The target is a DUF306 domain-containing protein from Neisseria, or possibly one domain of it: MKKALPLLVATLLPACSTSIPPTGLTGVWQVQEVGQISPENLTTIEFESNEHRFYTRGGCNNMFGKYREHKGTLKMFDTITTLKACKSSLMNLDDRLSAAFENTASYQISGQHLEIRNAQGQILIKAIKAADK

The starting binder is a nanobody: QVQLQESGGGLVQPGGSLRLSCAASGRILGILTSSWFRQAPGKEREFVAVADWKKDLTFYADSVQGRFTVSRDDAKNTVYLQMNSLKPEDTAVYYCAIGVLLYGGLVQEYWGQGTQVTVSS

Structure prediction before any mutation:
């Protein structure tokens, strides 16, 4: 017969200073998937809210542009892409990112996870929040 | 073969101005894009500015927005970075990159060797 379950609660207040990152789109996201492809390199998208601009470190090239968002809607436009040549897999990732940006319609954030979807609700990009800049 | 010649760097006091030039030599049909990056000692190379000349779009890093301006002179196959209101934190080696259209329709990007900019009182 067992019954001693003395739970001595630590009397200390842990610093409940879990710094919760902002829950919005702003900040740096590490891309985990574009369509069904996982990047072989560190691929990121940064959303900057002051001027509503985005910056992407892609497979080979950097991509820059503007975005508009409202209550989960998302549109990315006016994109500039650098013109480096790299091996095919990195170039293919750039092409997929560019196509995804052109077809964005919405986003959803759950914890540290971001999903960007097209108008049909299909996932275009999955990403995870990176450290703040 | 296309080669880039960078110039215009140097030592300047805070609040001063410099204009960097990046000239493409060789046979090209035109400049499609231009980019500027910089690298301070002990730091990673960072984006400064980019232009797509066909789309007439430009984009600047937040740290230089309103102070730096990109432009080009197609007759000279040269791109420029005008840097105004310079600050000590702008001290870095600046690199230009130019995406060009070559004869035969090939597109290639070329990088300059880097130009030192030092902002010091």
């Amino acid at each position: 017969m067992k019954k001693a379950l003395p739970l001595l609660v630590a009397t200390l207040l842990p610093a409940c200073s879990t710094s919760i990152p902002p829950t919005g789109l702003t900040g740096v996201w590490q891309v985990q998937e574009v369509g069904q492809i996982s990047p072989e390199n560190l691929t990121t998208i940064e959303f900057e809210s002051n001027e509503h601009r985005f910056y992407t470190r892609g497979g080979c090239n950097n991509m820059f542009g503007k975005y508009r968002e409202h209550k989960g809607t998302l549109k990315m436009f006016d994109t500039i892409t650098t013109l480096k040549a790299c091996k095919s897999s990195l170039m293919n990732l750039d092409d997929r990112l560019s196509a995804a940006f052109e077809n964005t319609a919405s986003y959803q954030i759950s914890g540290q996870h971001l999903e960007i979807r097209n108008a049909q609700g299909q996932i275009l990009i999955k990403a995870i929040k990176a450290a703040d800049k | 073969q296309v080669q880039l010649q960078e110039s215009g760097g140097g030592l300047v006091q805070p609040g001063g101005s410099l204009r960097l030039s990046c000239a493409a030599s060789g046979r090209i049909l035109g400049i499609l894009t231009s980019s500027w990056f910089r690298q301070a000692p002990g730091k990673e190379r960072e984006f400064v500015a980019v232009a797509d000349w066909k789309k007439d779009l430009t984009f600047y890093a937040d740290s230089v927005q309103g102070r730096f301006t990109v432009s080009r002179d197609d007759a000279k196959n040269t791109v420029y970075l005008q840097m105004n209101s310079l600050k000590p934190e702008d001290t870095a080696v600046y690199y230009c990159a130019i995406g060009v259209l070559l004869y035969g329709g090939l597109v290639q990007e070329y990088w300059g060797q880097g130009t030192q900019v030092t902002v010091s009182s």

The target site combines strand residues, including Glu48, Arg53 and Phe64, with a loop running from Asp78 to Lys84. The nanobody's Phe47, Val50, Leu57 and Phe59 cover a hydrophobic patch formed by target Phe64 and Ile80, while CDR1 and CDR3 meet target Leu83. Numbering is sequential along each chain, with no antibody scheme. Every structure and binding effect here is a prediction, and however plausible, none has been measured. Each mutant is compared with the parent sequence, meaning the best nanobody up to that point.

What does D52N do in CDR2, where Asp52 rests against target Ile80? The mutant is a poorer predicted binder and is set aside. Asn52 still lies against Ile80, so the contacts do not explain the decline. The lost charge may matter to the loop itself.

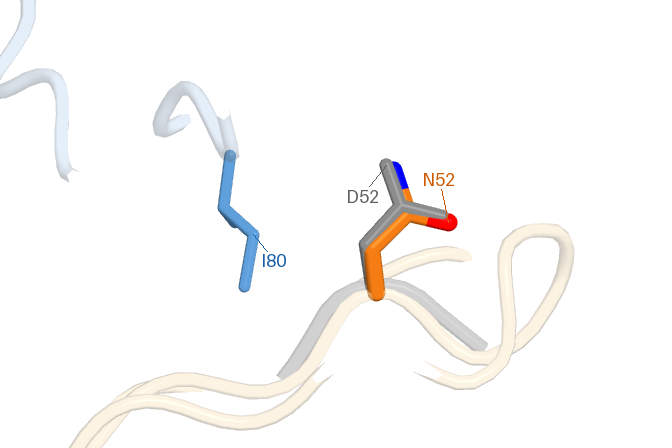
D52N beside target Ile80, with the old side chain in gray, the new one in orange and the target in blue. In every panel, a dashed line is a polar contact in that particular model; only those that persist from model to model count as bonds in the text.

How does A51Q + L57F fare? In CDR2, Ala51 only grazes target Ile80, while Leu57 sits against both Asp78 and Ile80. The calculation strongly disfavors the pair. No reliable binding pose emerges, so new contacts cannot be read. Both side chains grow, and either might crowd the loop.

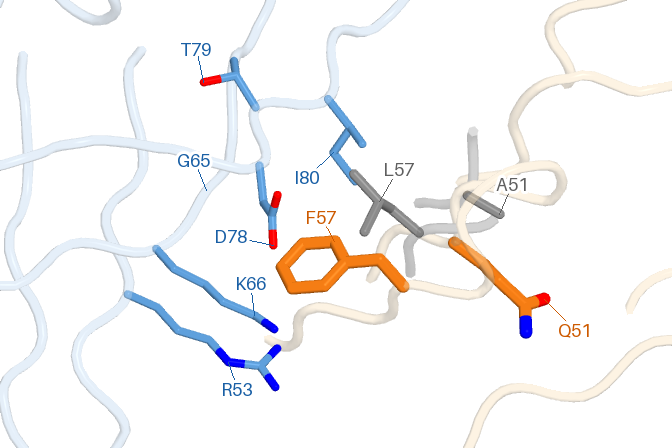
L57F and A51Q with target Arg53, Gly65, Lys66, Asp78, Thr79 and Ile80.

What comes of T58A + V107E? Thr58 in CDR2 brushes target Ile80, and Val107 in CDR3 leans on target Leu83. The modelled interaction gets stronger, and this mutant becomes the parent sequence. Ala58 still brushes Ile80, while Glu107 has only faint contact with Leu83. These contacts offer no explanation for the gain, and neither substitution can be credited alone.

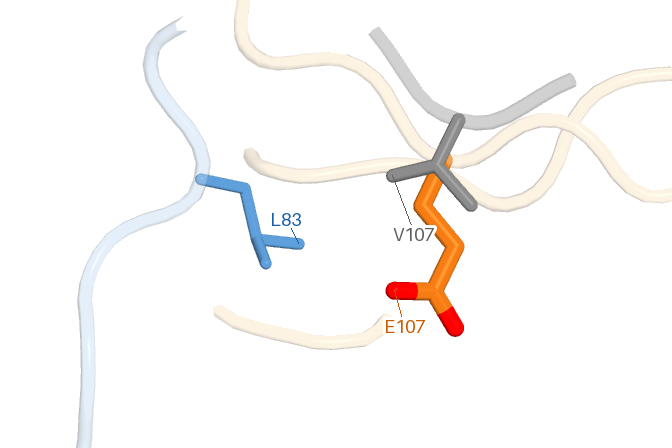
V107E near target Leu83.

What happens with T33Y + L57M? In the current parent sequence, Thr33 of CDR1 lightly touches target Thr81 and Leu83, and Leu57 lies on target Asp78 and Ile80. This mutant is far inferior by the score. Met57 keeps the same neighbours. Tyr33 presses on target Thr82 and Leu83 and hydrogen-bonds to the Leu83 backbone, but the nanobody's Leu32 loses its hold on Leu83. The ring may displace Leu32, though the flexible methionine could also be responsible.

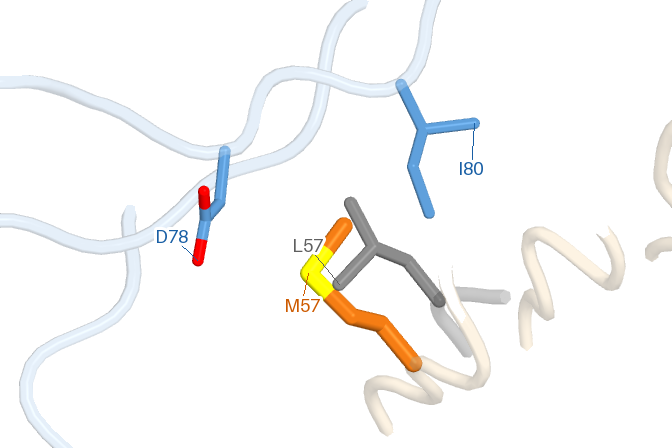
L57M with target Asp78 and Ile80.

Does Q108N matter in CDR3, where Gln108 just reaches target Leu83? Predicted binding is essentially unchanged, so the parent sequence stays. Asn108 skims target Leu83 and Ala85, and an amide this peripheral probably contributes little at either length.

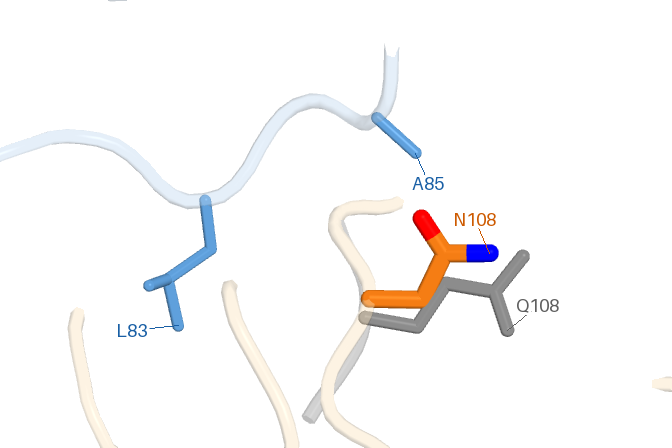
Q108N near target Leu83 and Ala85.

What about T33V, given Thr33's light contact with target Thr81 and Leu83? It is predicted to improve binding and joins T58A + V107E in the parent sequence. Val33 now nestles against Leu83. Valine has nearly the shape of threonine, with a methyl replacing the hydroxyl, so it likely offers the leucine a better hydrophobic partner without needing more room.

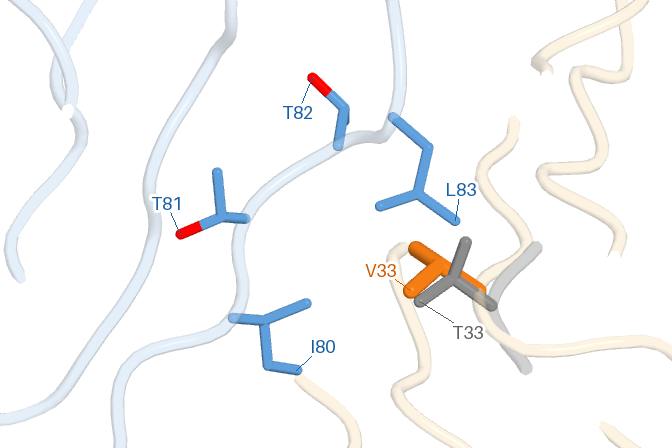
T33V with target Ile80, Thr81, Thr82 and Leu83.

What is the effect of G30R in CDR1, where Gly30 has no lasting contact with the target? The calculation shows no clear preference, and the substitution is not kept. Arg30 finds no steady partner either, suggesting that its charge stays in solvent.

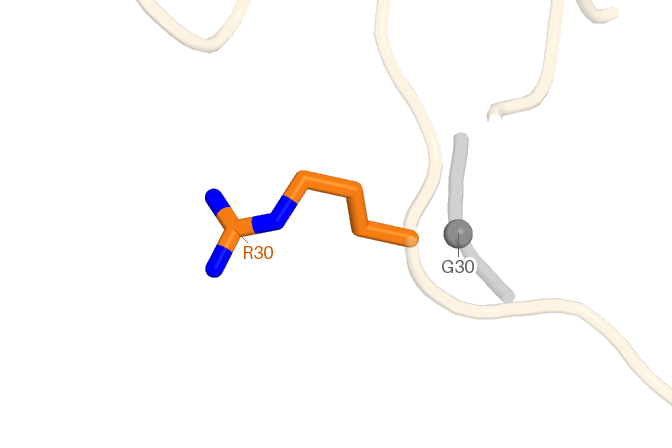
G30R, with no target residue close enough to be drawn.

How does CDR2 take K55G + L57I? Lys55 hydrogen-bonds to the backbone of target Thr79, and Leu57 contacts target Asp78 and Ile80. The modelled interaction gets much weaker. Gly55 loses touch with the target, while Ile57 retains both neighbours. The missing bond, a more flexible loop or isoleucine's different branching could each contribute.

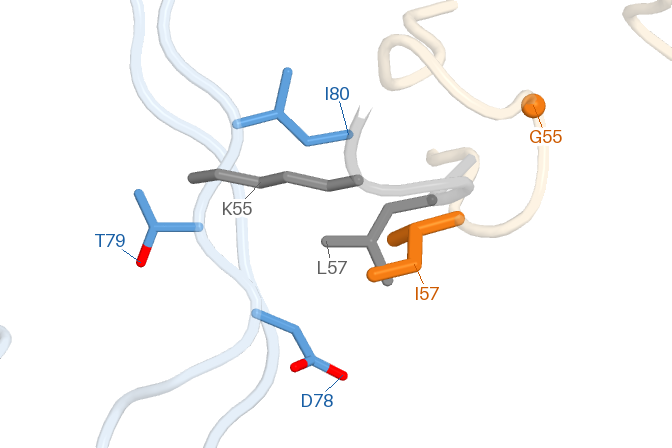
L57I and K55G with target Asp78, Thr79 and Ile80.

What does V100I do in CDR3, where Val100 grazes target Leu83? The mutant is level with the parent sequence by the score and is not adopted. Ile100 makes no persistent target contact, so the extra carbon apparently adds nothing to the interface.

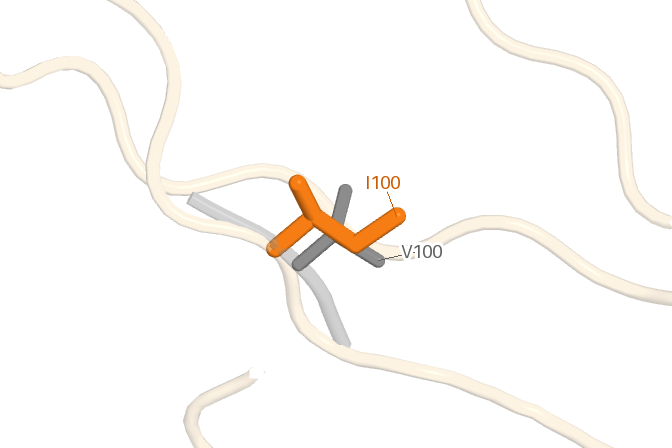
V100I, with no target residue near enough to be shown.

And A51L, at the alanine that brushes target Ile80? It is predicted to impair binding severely. Leu51 has no steady target contact, the nanobody's Phe59 comes off target Lys66, and its Asp62 approaches the like-charged target Glu46. Such distant changes suggest that bulk at position 51 distorts CDR2 or shifts the pose, which would also fit the earlier mutant containing Gln51.

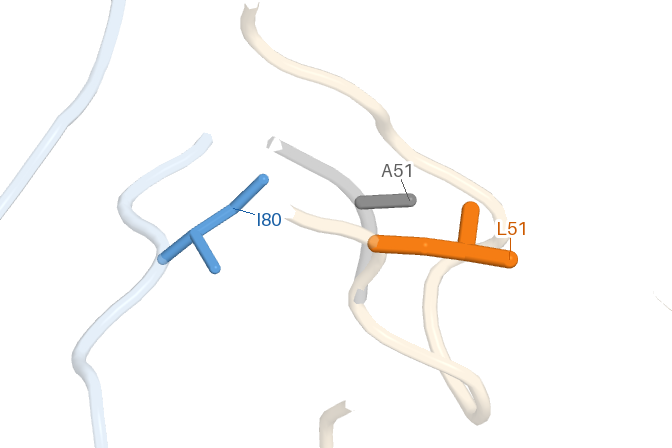
A51L near target Ile80.

Where does L57R + E109D lead? Leu57 rests on target Asp78 and Ile80, while Glu109 in CDR3 lies against target Leu83 and Lys84 and hydrogen-bonds to the Leu83 backbone. The result is a much poorer predicted binder. Asp109 preserves those contacts. Arg57 keeps its neighbours and adds a salt bridge to Asp78 and hydrogen bonds to the target backbone at Asp78 and Thr79. The nanobody's Asp62 also meets target Asn50, but its Lys55 loses the bond to Thr79. Arginine may simply displace Lys55 while bringing charge next to hydrophobic Ile80, although the shortened residue 109 cannot be excluded as a cause.

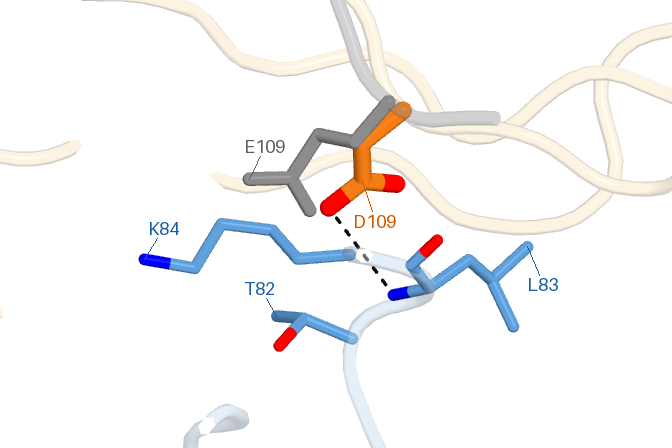
E109D with target Thr82, Leu83 and Lys84.

What follows from L106E + Q108N in CDR3? Leu106 has no steady target partner, and Gln108 skims target Leu83. The modelled interaction holds about even, and the parent sequence stands. Glu106 also stays clear of the target, while Asn108 lightly touches target Leu83, Lys84 and Ala85. Both positions seem too marginal to matter much.

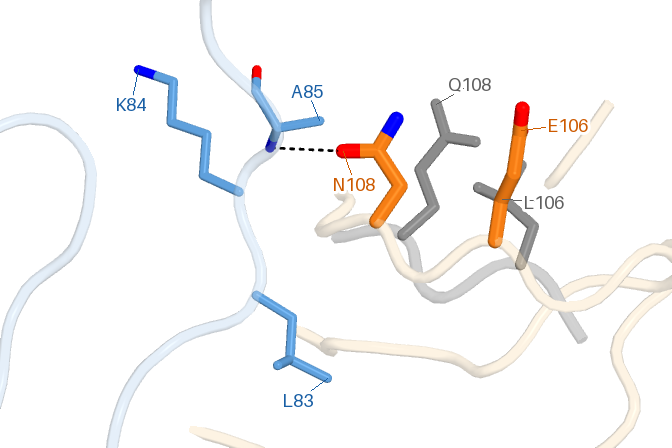
Q108N and L106E near target Leu83, Lys84 and Ala85.

How about K54G + Q108N? Lys54 in CDR2 makes no regular target contact, and Gln108 has just its light touch on target Leu83. The pair is neither favored nor disfavored by the calculation and is left behind. Gly54 remains out of contact, and Asn108 brushes the target from Leu83 to Ala85. The nanobody's Glu109 loses its hydrogen bond to the Leu83 backbone, which suggests that this bond is not essential.

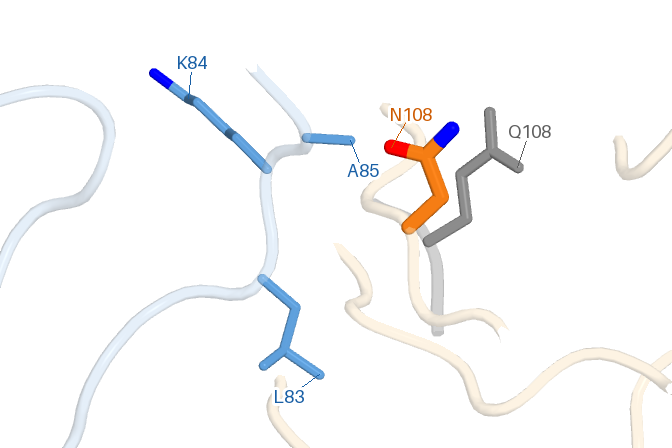
Q108N beside target Leu83, Lys84 and Ala85.

What does L57Y + E107D bring? Leu57 sits on target Asp78 and Ile80, and Glu107 grazes target Leu83. By the score, the mutant is markedly inferior. Tyr57 keeps both neighbours and gains a hydrogen bond to the Asp78 backbone, while Asp107 drops out of contact. A poorly fitting ring is a plausible cause, but the shorter acid may share responsibility.

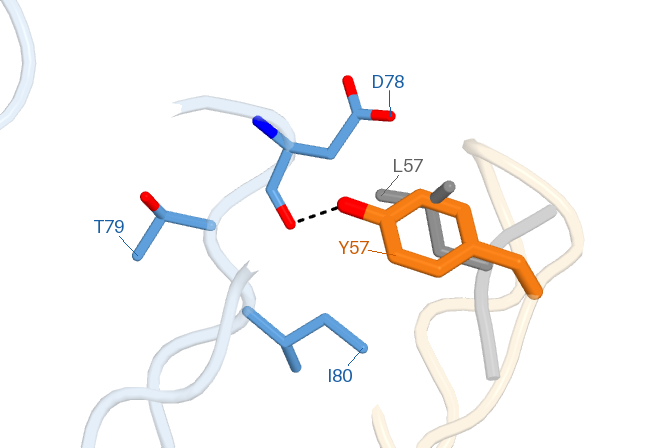
L57Y with target Asp78, Thr79 and Ile80.

What is the result of V33Q + L57W, where Val33 lies on target Leu83 and Leu57 on target Asp78 and Ile80? Predicted binding is greatly impaired. Trp57 extends its contacts to target Gly65 and Lys66. Gln33 stays against Leu83 and hydrogen-bonds to the backbone of target Thr81, but the nanobody's Leu32 leaves Leu83, as it did alongside Tyr33. A larger residue at 33 may crowd Leu32, though this pair cannot separate that from the tryptophan's effect.

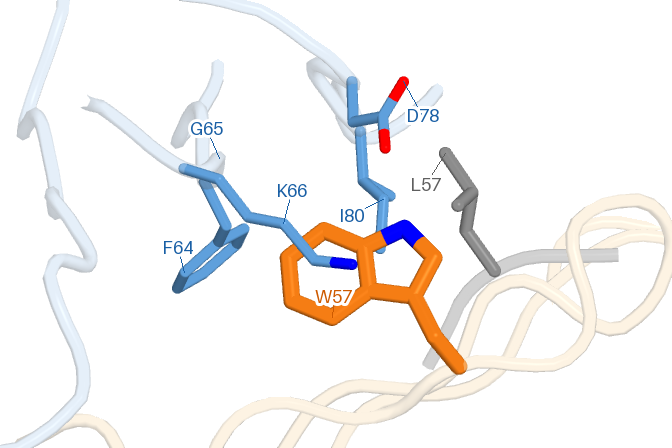
L57W with target Phe64, Gly65, Lys66, Asp78 and Ile80.

What does L57W do by itself, replacing the leucine against target Asp78 and Ile80? The calculation disfavors it heavily, and the parent sequence is retained. Trp57 touches the same two residues, so the contacts alone do not account for the loss. Every mutant that changes position 57 fares much worse, whether the replacement is aromatic, charged or aliphatic, which suggests a need for leucine's particular shape. Only tryptophan is tested in isolation, however.

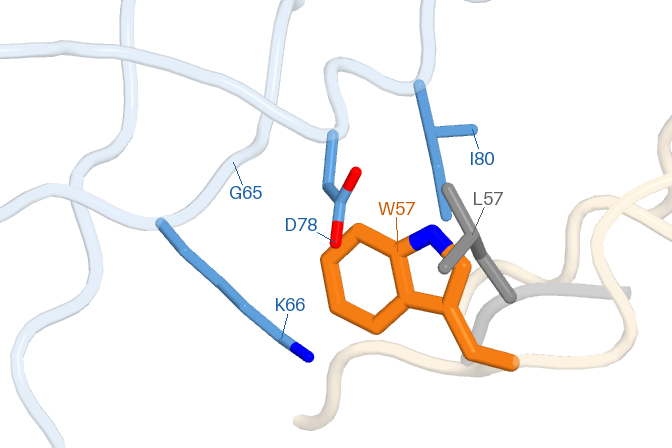
L57W with target Gly65, Lys66, Asp78 and Ile80.

The best design overall carries T33V + T58A + V107E and is a far better predicted binder than the starting nanobody, with a confidently modelled interface: QVQLQESGGGLVQPGGSLRLSCAASGRILGILVSSWFRQAPGKEREFVAVADWKKDLAFYADSVQGRFTVSRDDAKNTVYLQMNSLKPEDTAVYYCAIGVLLYGGLEQEYWGQGTQVTVSS

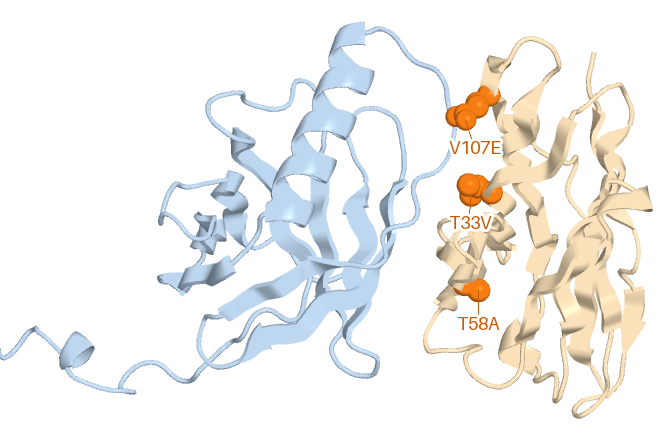
The whole final complex, with the target in pale blue, the nanobody in pale orange and the side chains that differ from the start as orange spheres.

For this target, the predictions favor close-fitting hydrophobic cover on two patches. Target Phe64 and Ile80 are covered by the nanobody's Phe47, Val50, Leu57 and Phe59, of which only Leu57 is varied. Target Leu83 is met by Leu32 and Val33, with a small nonpolar side chain preferred at 33. Ala58 and Glu107 are favored as a pair, for reasons that remain unclear.

Polar residues border these patches. The nanobody's Asp52 is preferred to asparagine, Lys55 bonds to the target backbone at Thr79, and Glu109 lies along target Leu83 and Lys84. In the final model, the framework also engages target Arg53 through hydrogen bonds from Gln65 and the Tyr60 backbone and a salt bridge from Asp62, although Asp62 remains near the like-charged target Glu48.

The predictions argue against enlarging Ala51 or replacing Leu57 and, less firmly, against bulk at 33 or removing Lys55. Nanobody positions 30, 54, 100, 106 and 108 tolerate the substitutions tried without clear gain. Extra hydrogen bonds or salt bridges are no guarantee of better predicted binding, especially when existing contacts are lost in the exchange.